# Substitutions in an antibody Fv against the hydrogen peroxide-inducible genes activator

Target sequence: MQGRSLAVTAMLDEEFVTIYASRETEMPAVYTPAELQAQPLIAFEAGSGTRDLIDRWFRSAGLAVTPVMQLGSIEAIKRMVRAGLGYSIVPRMAVERVEDRDGLRIHSLAPRLYRQLAVVMRQDKIVTKGIAEMLRLLHTVRL

Starting Fv: VH: QVQLQESGPGLVKPSETLSLTCTVSGFSVSGDYWHWVRQAPGKGLEWLGVIYEFGKTYYNTPFTSRLTISVDTSKNQFSLKLSSVTAADTAVYYCAREEPPGFGHWGQGTLVTVSS VL: EIVLTQSPDFQSVTPKEKVTITCRASQSVDDILHWYQQKPDQSPKLLIKHASTLESGIPSRFSGSGSGTDFTLTINSLEAEDAATYYCQQSFKYPTTFGQGTKLEIK

Backbone model:
Amino acid sequence: MQGRSLAVTAMLDEEFVTIYASRETEMPAVYTPAELQAQPLIAFEAGSGTRDLIDRWFRSAGLAVTPVMQLGSIEAIKRMVRAGLGYSIVPRMAVERVEDRDGLRIHSLAPRLYRQLAVVMRQDKIVTKGIAEMLRLLHTVRL
Amino acid sequence: QVQLQESGPGLVKPSETLSLTCTVSGFSVSGDYWHWVRQAPGKGLEWLGVIYEFGKTYYNTPFTSRLTISVDTSKNQFSLKLSSVTAADTAVYYCAREEPPGFGHWGQGTLVTVSS
Amino acid sequence: EIVLTQSPDFQSVTPKEKVTITCRASQSVDDILHWYQQKPDQSPKLLIKHASTLESGIPSRFSGSGSGTDFTLTINSLEAEDAATYYCQQSFKYPTTFGQGTKLEIK
Repeated sequence: MQGRSLAVTAMLDEEFVTIYASRETEMPAVYTPAELQAQPLIAFEAGSGTRDLIDRWFRSAGLAVTPVMQLGSIEAIKRMVRAGLGYSIVPRMAVERVEDRDGLRIHSLAPRLYRQLAVVMRQDKIVTKGIAEMLRLLHTVRL
Repeated sequence: QVQLQESGPGLVKPSETLSLTCTVSGFSVSGDYWHWVRQAPGKGLEWLGVIYEFGKTYYNTPFTSRLTISVDTSKNQFSLKLSSVTAADTAVYYCAREEPPGFGHWGQGTLVTVSS
Repeated sequence: EIVLTQSPDFQSVTPKEKVTITCRASQSVDDILHWYQQKPDQSPKLLIKHASTLESGIPSRFSGSGSGTDFTLTINSLEAEDAATYYCQQSFKYPTTFGQGTKLEIK
């Protein structure tokens, strides 16, 4: 099927961060691929786009990482990190709310890691006032 | 809207410390990645380093022993100190914000001349 | 460190022509490559992020392409105001690096 029936209508940038258990006492001073490669990673399942993005971030420094655990959901990942089984790299949005940060410590990556998200609509879609306003707001959002 | 403005002395003597401040308006300095870049007269852009996440830093390799980047959240500023300067450090110094990927906001730049 | 090599160093161009500037990375940077325009006595201005995504407010005559090691900035119909120096930048790996620059002048 050709892609002509779909159009990209908005682009958003989703930032990734590290999470550690709040009680963790030995953390790197900086959160680079080299510093994190040596620590127990709890990762998304192999073959997912999120996992591929994170793997590429390590490869930027010539590194490959073998996670100690692979999980299919962010909530499962957060639970295992809270339990002290390792660290992870997750979207900042997954840990923005106070209740999402309970038991976790959040650290920024160096270099910064983003995923571009696209809002895709069918080209023959009739744009109502409500849809047009939502698209306008999405162009102002930062994740 | 986000605006960045460099300030500091335009003339520094050899062997002394170059000190610059970037004042940020329209966005909190606590919330992002803040960079210093310089450009020697007639030359290209050279990245110096970054400060992010409440004081974490990463410096370009040639500068690791001489460069300090710091942040003052109460003034919404971040700063650069480059010790033991020589004529080779004469350049226009820019502060910049990484937003989103790439540097979307730049200060106007300030020329610092290192001369006896 | 990842070295970015731009080509050409300098180009004298006629308005309305198509202009192509290349950037070659010494190793793959995926698509994490950005383009800047710098006019004399001004700060750099972000044009394109992620190799091909046009920054808000940039005219559509600018476009970017490439991934891995080979990248291209294209100006499809040059305007007189496009006379400037253009830089590529990779932020795939620290230290982040810039190309040496490509200066465009109007004939």

The target is the hydrogen peroxide-inducible genes activator of Enterobacteriaceae, possibly a single domain of it. Numbering runs sequentially along each chain shown, and binder residues are labelled VH or VL. All structures and binding outcomes here are in silico predictions rather than measurements.

The site centres on the target's strand and loop residues from His107 to Gln116. In the starting design, the VH loops cover much of this stretch and reach target Tyr31, Asp13 and Arg142. VL meets target Ala110, Pro111, Gln116 and Asp13, along with a helix carrying Arg56 and Ser60. Each candidate is built on the current lead, the best design so far, and compared with it.

## 1. VL Asp30Tyr + VL Phe92Leu

Outcome of VL Asp30Tyr + VL Phe92Leu: the pair is predicted to destabilize the complex severely. In the current lead, VL Asp30 in CDR-L1 forms a salt bridge with target Arg56, and VL Phe92 in CDR-L3 rests against target Ser60.

The candidate cannot be placed reliably on the target, so its new contacts are unknown. Losing both a charge and an aromatic ring may loosen the hold on the helix, but the two effects cannot be separated.

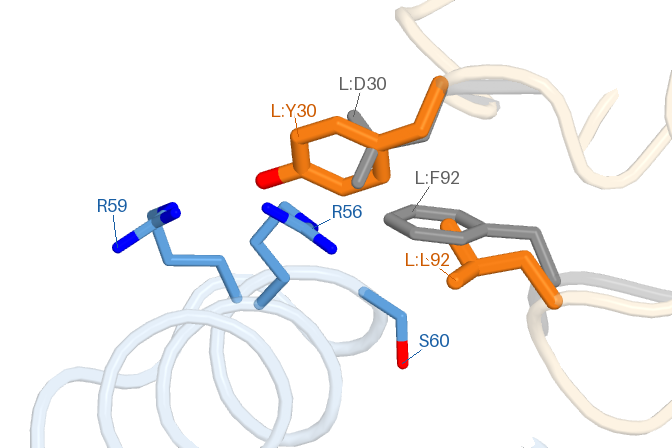
VL Asp30Tyr + VL Phe92Leu overlaid on the earlier pose, with old side chains gray, new ones orange, and target Arg56, Arg59 and Ser60 blue. Each close-up shows one of several predicted models, with close polar atoms joined by dashes; a bond that most other predictions lack is treated as absent in the text.

## 2. VH Asp32Tyr + VH Tyr33Glu

VH Asp32Tyr + VH Tyr33Glu is computed to be highly unfavorable for binding. Both positions lie in CDR-H1. VH Asp32 pairs with target Arg112 and Arg142, while VH Tyr33 lies against target Ser108 and Arg112 and hydrogen-bonds to the backbone of Leu109.

No dependable binding mode emerges. The loop still carries an acid and a tyrosine, in reversed order, which suggests that their exact placement matters.

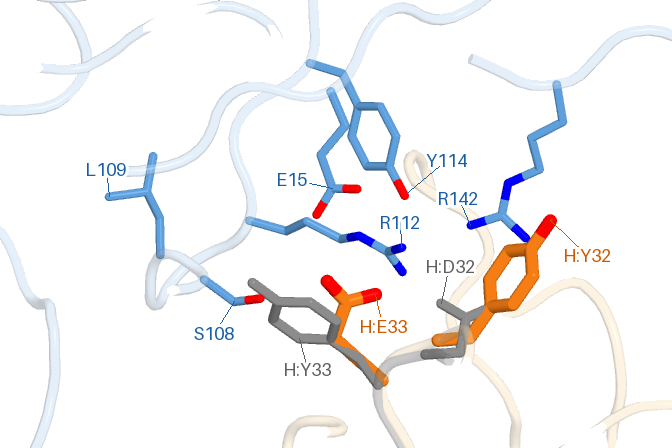
VH Asp32Tyr + VH Tyr33Glu on the earlier pose, beside target Ser108, Leu109, Arg112 and Arg142.

## 3. VH Tyr33Ile

The VH Tyr33Ile variant loses much of its predicted affinity. Isoleucine is hydrophobic, but it has neither a flat ring to lay against target Ser108 and Arg112 nor a hydroxyl to offer the Leu109 backbone. Its own contacts are unresolved, though the loss traces to this position alone.

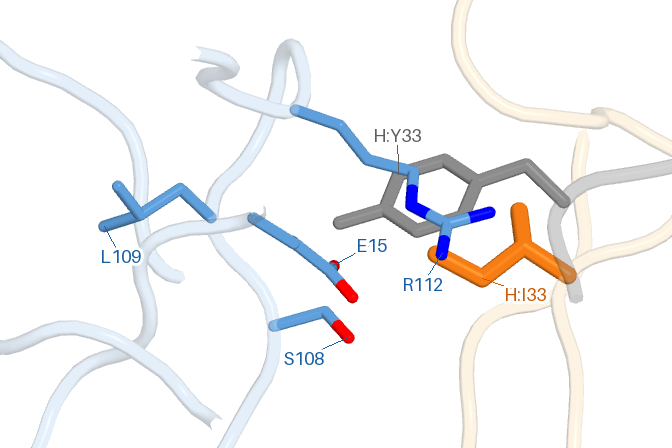
VH Tyr33Ile with target Glu15, Ser108, Leu109 and Arg112.

## 4. VH Tyr33Met

When VH Tyr33Met is introduced, the modelled complex is far weaker. Methionine is longer and more flexible than isoleucine, yet it also yields no trustworthy placement. Hydrophobic bulk alone seems unable to replace tyrosine's combination of ring packing and a hydrogen bond to target Leu109.

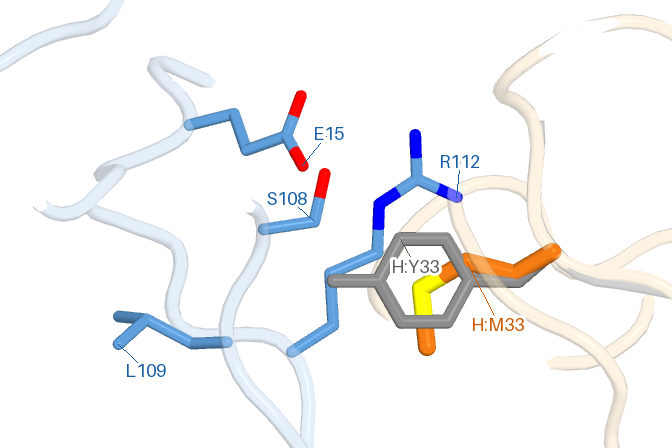
VH Tyr33Met superimposed on the earlier pose, near target Ser108, Leu109 and Arg112.

## 5. VH Glu53Leu

Outcome of VH Glu53Leu: it strongly destabilizes the predicted complex. VH Glu53 in CDR-H2 sits against target His107 and Ser108 and hydrogen-bonds to both, including the Ser108 backbone.

The candidate's orientation is uncertain, but a leucine side chain can make none of those bonds. With target Arg92 also nearby, this polar patch probably suits a carboxylate better than a hydrocarbon.

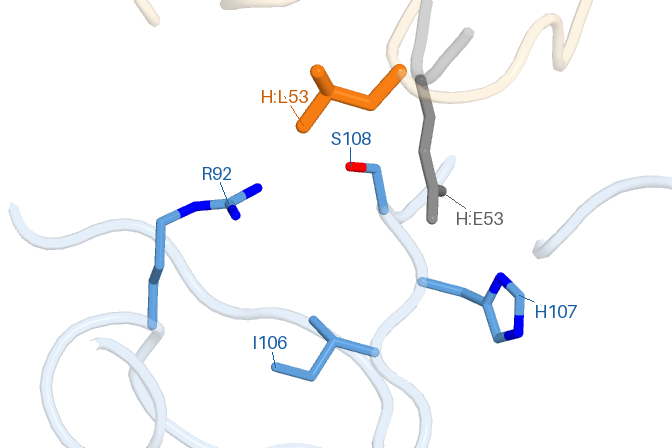
VH Glu53Leu on the earlier pose, with target Arg92, Ile106, His107 and Ser108.

## 6. VH Asp32Lys + VL Lys49Gly

VH Asp32Lys + VL Lys49Gly is predicted to be very unfavorable for binding. The first substitution puts a positive charge where an acid pairs with target Arg112 and Arg142. The second removes the framework side chain that forms a salt bridge with target Asp13.

Repulsion and lost charge pairing are both plausible causes, although there is no reliable structure in which to check them.

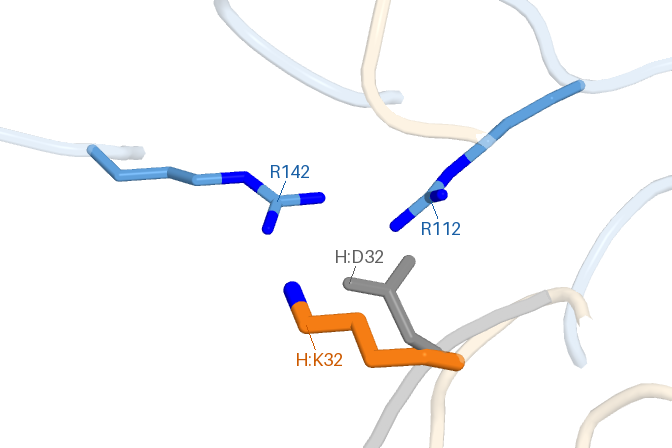
VH Asp32Lys overlaid on the earlier pose, beside target Arg112 and Arg142.

## 7. VH Asp32Ser + VH Glu53Ser

The VH Asp32Ser + VH Glu53Ser variant suffers a large drop in computed affinity. Serine is polar but short and uncharged. It cannot keep the salt bridges from VH 32 to target Arg112 and Arg142, and from VH 53 it may fall short of target His107 and Ser108. The new geometry is undetermined, and either change could be responsible.

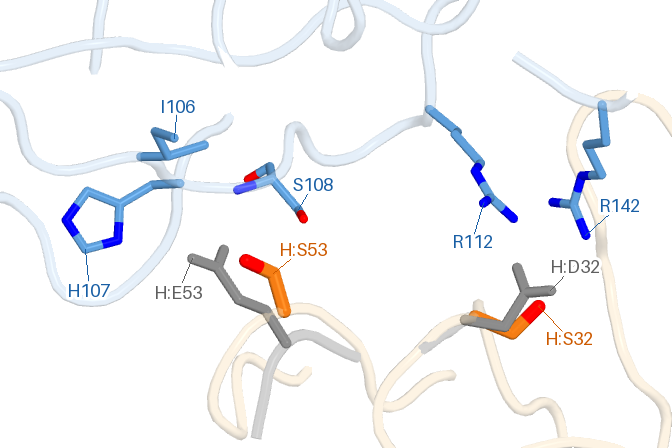
VH Asp32Ser + VH Glu53Ser on the earlier pose, with target His107, Ser108, Arg112 and Arg142.

## 8. VH Tyr33Asp + VH Tyr52Ile

When VH Tyr33Asp + VH Tyr52Ile is introduced, the complex is expected to be much weaker. In the current lead, VH Tyr52 in CDR-H2 covers target Ser108 and Ala110, next to the surface held by VH Tyr33.

With both rings gone, the Fv finds no convincing position. Candidates 3 and 4 suggest that losing VH Tyr33 could be enough, so little can be concluded about VH Ile52.

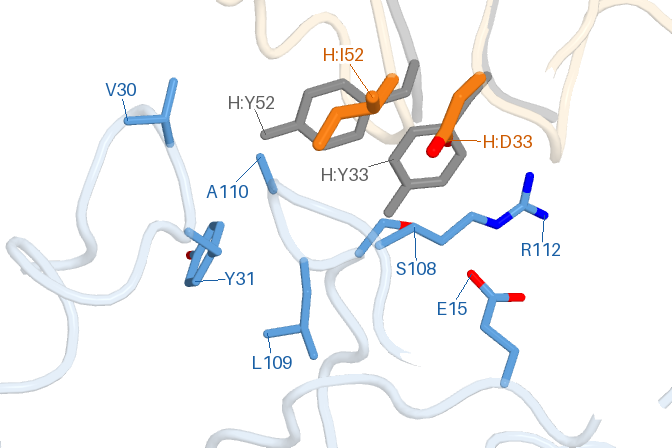
VH Tyr33Asp + VH Tyr52Ile on the earlier pose, along target Ser108, Leu109, Ala110 and Arg112.

## 9. VL Phe92Glu

Outcome of VL Phe92Glu: it greatly destabilizes the modelled complex. The ring against target Ser60 gives way to a carboxylate whose contacts cannot be assigned. An acid might look attractive near target Arg56 and Arg59, but the result suggests that a broad, uncharged packing surface is worth more here.

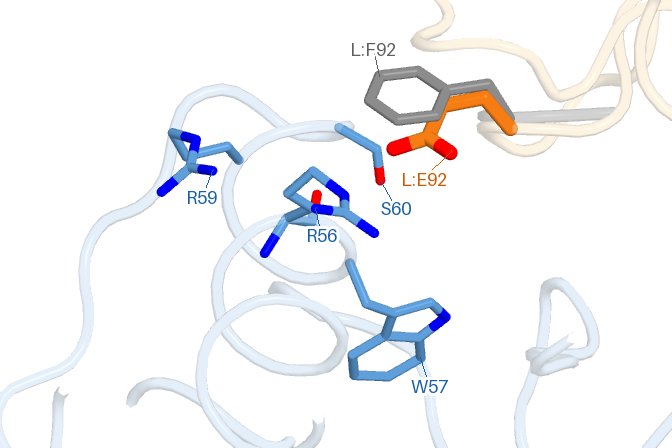
VL Phe92Glu superimposed on the earlier pose, with target Arg56, Trp57, Arg59 and Ser60.

## 10. VH Tyr33Trp + VH Glu98Lys

VH Tyr33Trp + VH Glu98Lys is strongly unfavorable for predicted binding. VH Glu98 in CDR-H3 lies against target Arg112, as does VH Tyr33, and hydrogen-bonds to that arginine through its own backbone.

The candidate's placement is unreliable. Tryptophan stays aromatic but is larger and lacks the hydroxyl, while lysine brings positive charge toward the arginine. Either could disrupt the fit.

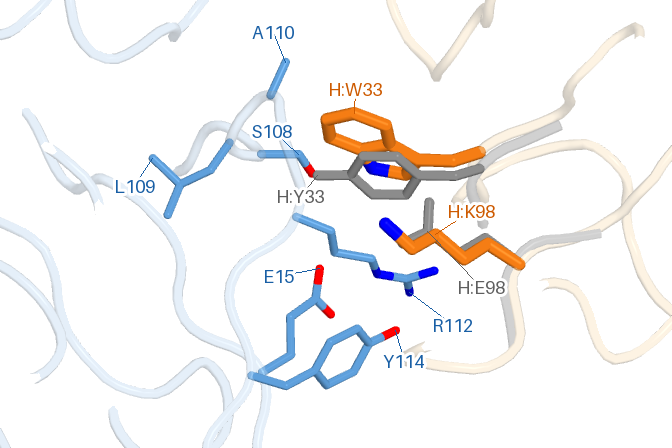
VH Tyr33Trp + VH Glu98Lys on the earlier pose, near target Ser108, Leu109, Arg112 and Tyr114.

## 11. VH Glu53Leu + VL Phe92Trp

The VH Glu53Leu + VL Phe92Trp variant is predicted to lose affinity sharply. It gives up the hydrogen bonds to target His107 and Ser108 and enlarges the ring facing target Ser60, leaving no well-defined complex. VH Glu53Leu is already very costly alone, so the result shows only that VL Trp92 does not rescue it.

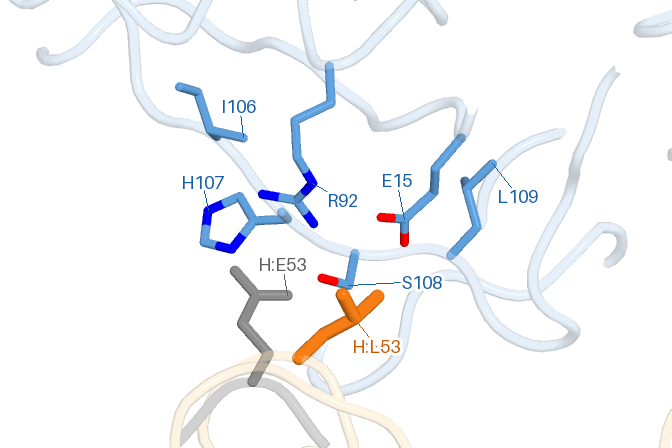
VH Glu53Leu overlaid on the earlier pose, among target Arg92, His107, Ser108 and Leu109.

## 12. VH Tyr52Ser + VH Glu53Asn

When VH Tyr52Ser + VH Glu53Asn is introduced, the computed complex is far weaker. Serine offers little of the surface that tyrosine presents to target Ser108 and Ala110. Asparagine could still hydrogen-bond near target His107, but it lacks glutamate's reach and charge.

These explanations are tentative because the new contacts are unresolved. The starting design remains the current lead.

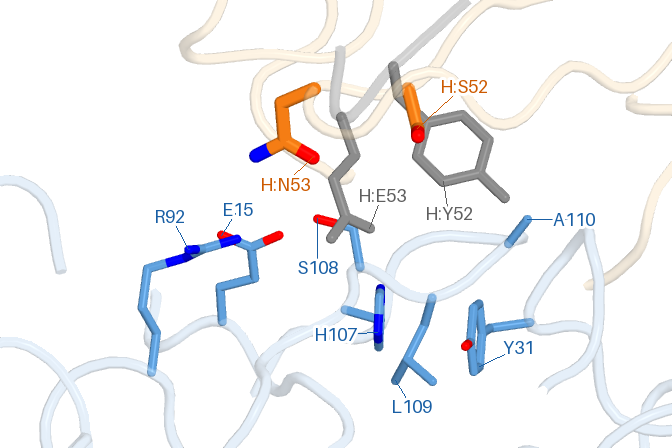
VH Tyr52Ser + VH Glu53Asn on the earlier pose, with target Arg92, His107, Ser108 and Ala110.

## 13. VH Glu99Gly + VL Phe92Tyr

Outcome of VH Glu99Gly + VL Phe92Tyr: the pair stabilizes the predicted complex. VH Glu99 in CDR-H3 has no consistent target contact, and the glycine only grazes target Arg112 and Tyr114. VL Tyr92 keeps a ring against target Ser60, while VH Pro100 loses its packing against target Tyr114.

The contacts do not clearly explain the gain. Glycine may relax the loop, or the added hydroxyl may suit the polar helix surface. Both substitutions enter the current lead.

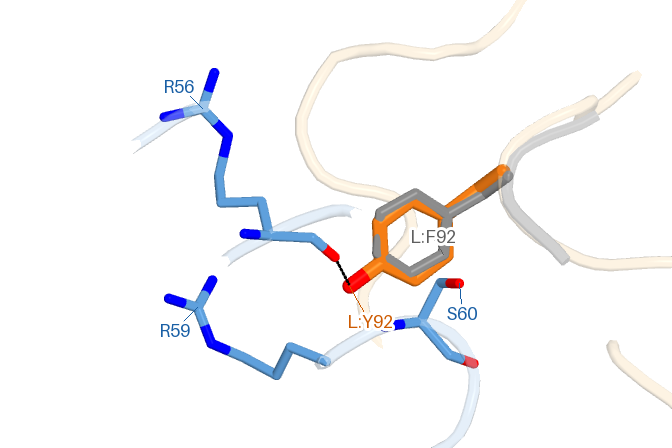
VL Phe92Tyr beside target Arg56, Arg59 and Ser60.

## 14. VH Pro100Gly

VH Pro100Gly is predicted to be favorable for binding. In the current lead, this CDR-H3 proline only brushes target Asp13 and Tyr114, whereas the glycine backbone hydrogen-bonds to Tyr114. Elsewhere, VH Glu98 gains packing against target Tyr114, and VH Tyr58 against target Thr32.

Replacing proline frees a backbone NH and allows more conformations, which may let the loop settle closer to the target. The substitution is carried forward.

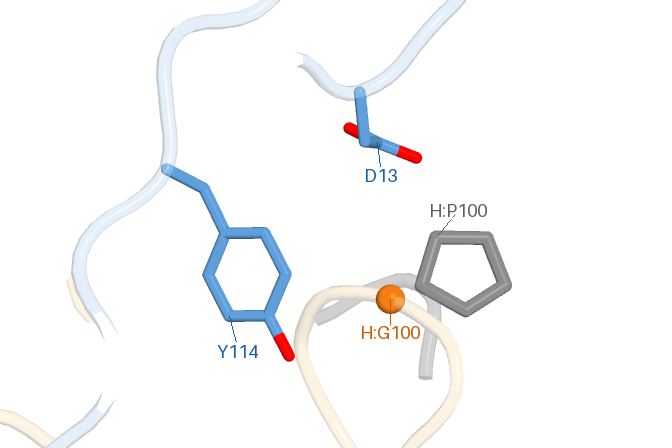
VH Pro100Gly with target Asp13 and Tyr114.

## 15. VH Lys56Val + VL Lys49Asn

The VH Lys56Val + VL Lys49Asn variant loses a great deal of modelled affinity. VH Lys56 in CDR-H2 leans on target Tyr31, but the shorter valine only skims target Ala29 and Val30. VL Asn49 trades the salt bridge with target Asp13 for a hydrogen bond to target Gln116. VH Glu98 also loses its packing against target Tyr114.

Lost reach, lost charge pairing or both could account for the drop. Neither substitution is kept.

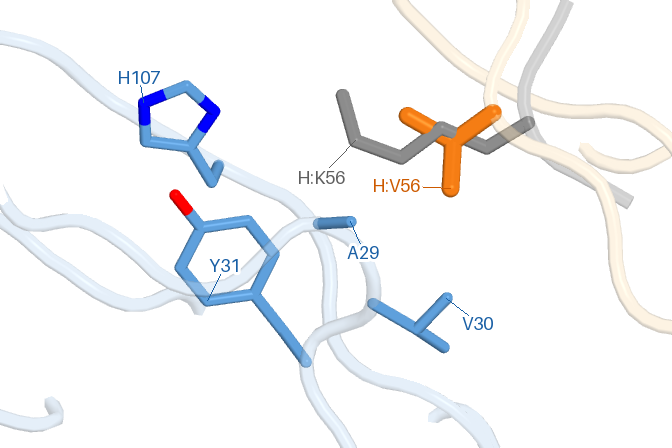
VH Lys56Val near target Ala29, Val30, Tyr31 and His107.

## 16. VH Tyr52Met + VH Lys56Met

When VH Tyr52Met + VH Lys56Met is introduced, the predicted complex is tighter. VH Met52 preserves the contacts with target Ser108 and Ala110, and VH Met56 retains target Tyr31 while also reaching Ser108. Nearby, VH Glu53 lets go of target His107 and the Ser108 backbone and forms a salt bridge with target Arg92.

Long, flexible, nonpolar side chains may mould well to this surface, and the new charge pair may contribute. Neither methionine can be credited alone, and both join the current lead.

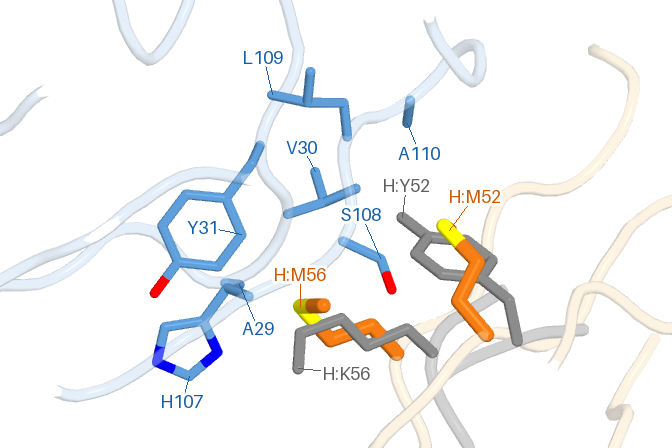
VH Tyr52Met + VH Lys56Met with target Tyr31, His107, Ser108 and Ala110.

## The final design

The best design overall is candidate 16, which carries VH Tyr52Met + VH Lys56Met + VH Glu99Gly + VH Pro100Gly + VL Phe92Tyr. Its predicted binding is far better than that of the starting design, and its interface is modelled with moderate confidence.

Final Fv: VH: QVQLQESGPGLVKPSETLSLTCTVSGFSVSGDYWHWVRQAPGKGLEWLGVIMEFGMTYYNTPFTSRLTISVDTSKNQFSLKLSSVTAADTAVYYCAREGGPGFGHWGQGTLVTVSS VL: EIVLTQSPDFQSVTPKEKVTITCRASQSVDDILHWYQQKPDQSPKLLIKHASTLESGIPSRFSGSGSGTDFTLTINSLEAEDAATYYCQQSYKYPTTFGQGTKLEIK

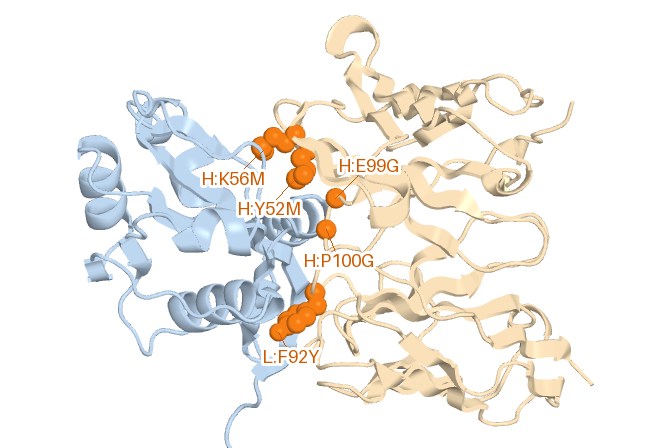
The whole final complex, with the target pale blue, the binder pale orange and the side chains that differ from the start as orange spheres.

## What this target wants from a binder

Along target Ser108 to Arg112, the predictions favor tyrosine at VH 33, where it supplies both a ring and a hydrogen bond to the target backbone. They also favor glutamate at VH 53, whose partners can be target His107 and Ser108 or, in the final design, Arg92. Methionines at VH 52 and 56 work as a pair, so VH 52 need not be aromatic nor VH 56 charged.

The favored designs keep complementary charges: VH Asp32 with target Arg112 and Arg142, VL Asp30 with target Arg56, and VL Lys49 with target Asp13. These binder residues are changed only alongside others, so their individual importance is inferred.

Near target Tyr114, the predictions favor glycines at VH 99 and 100, flanked by the packing residues VH Glu98 and Pro101. Against target Ser60, they support phenylalanine or tyrosine at VL 92.

The clearest things to avoid are isoleucine or methionine at VH 33, leucine at VH 53 and glutamate at VL 92. With less certainty, the predictions also argue against breaking the salt bridges or shortening the side chain at VH 56.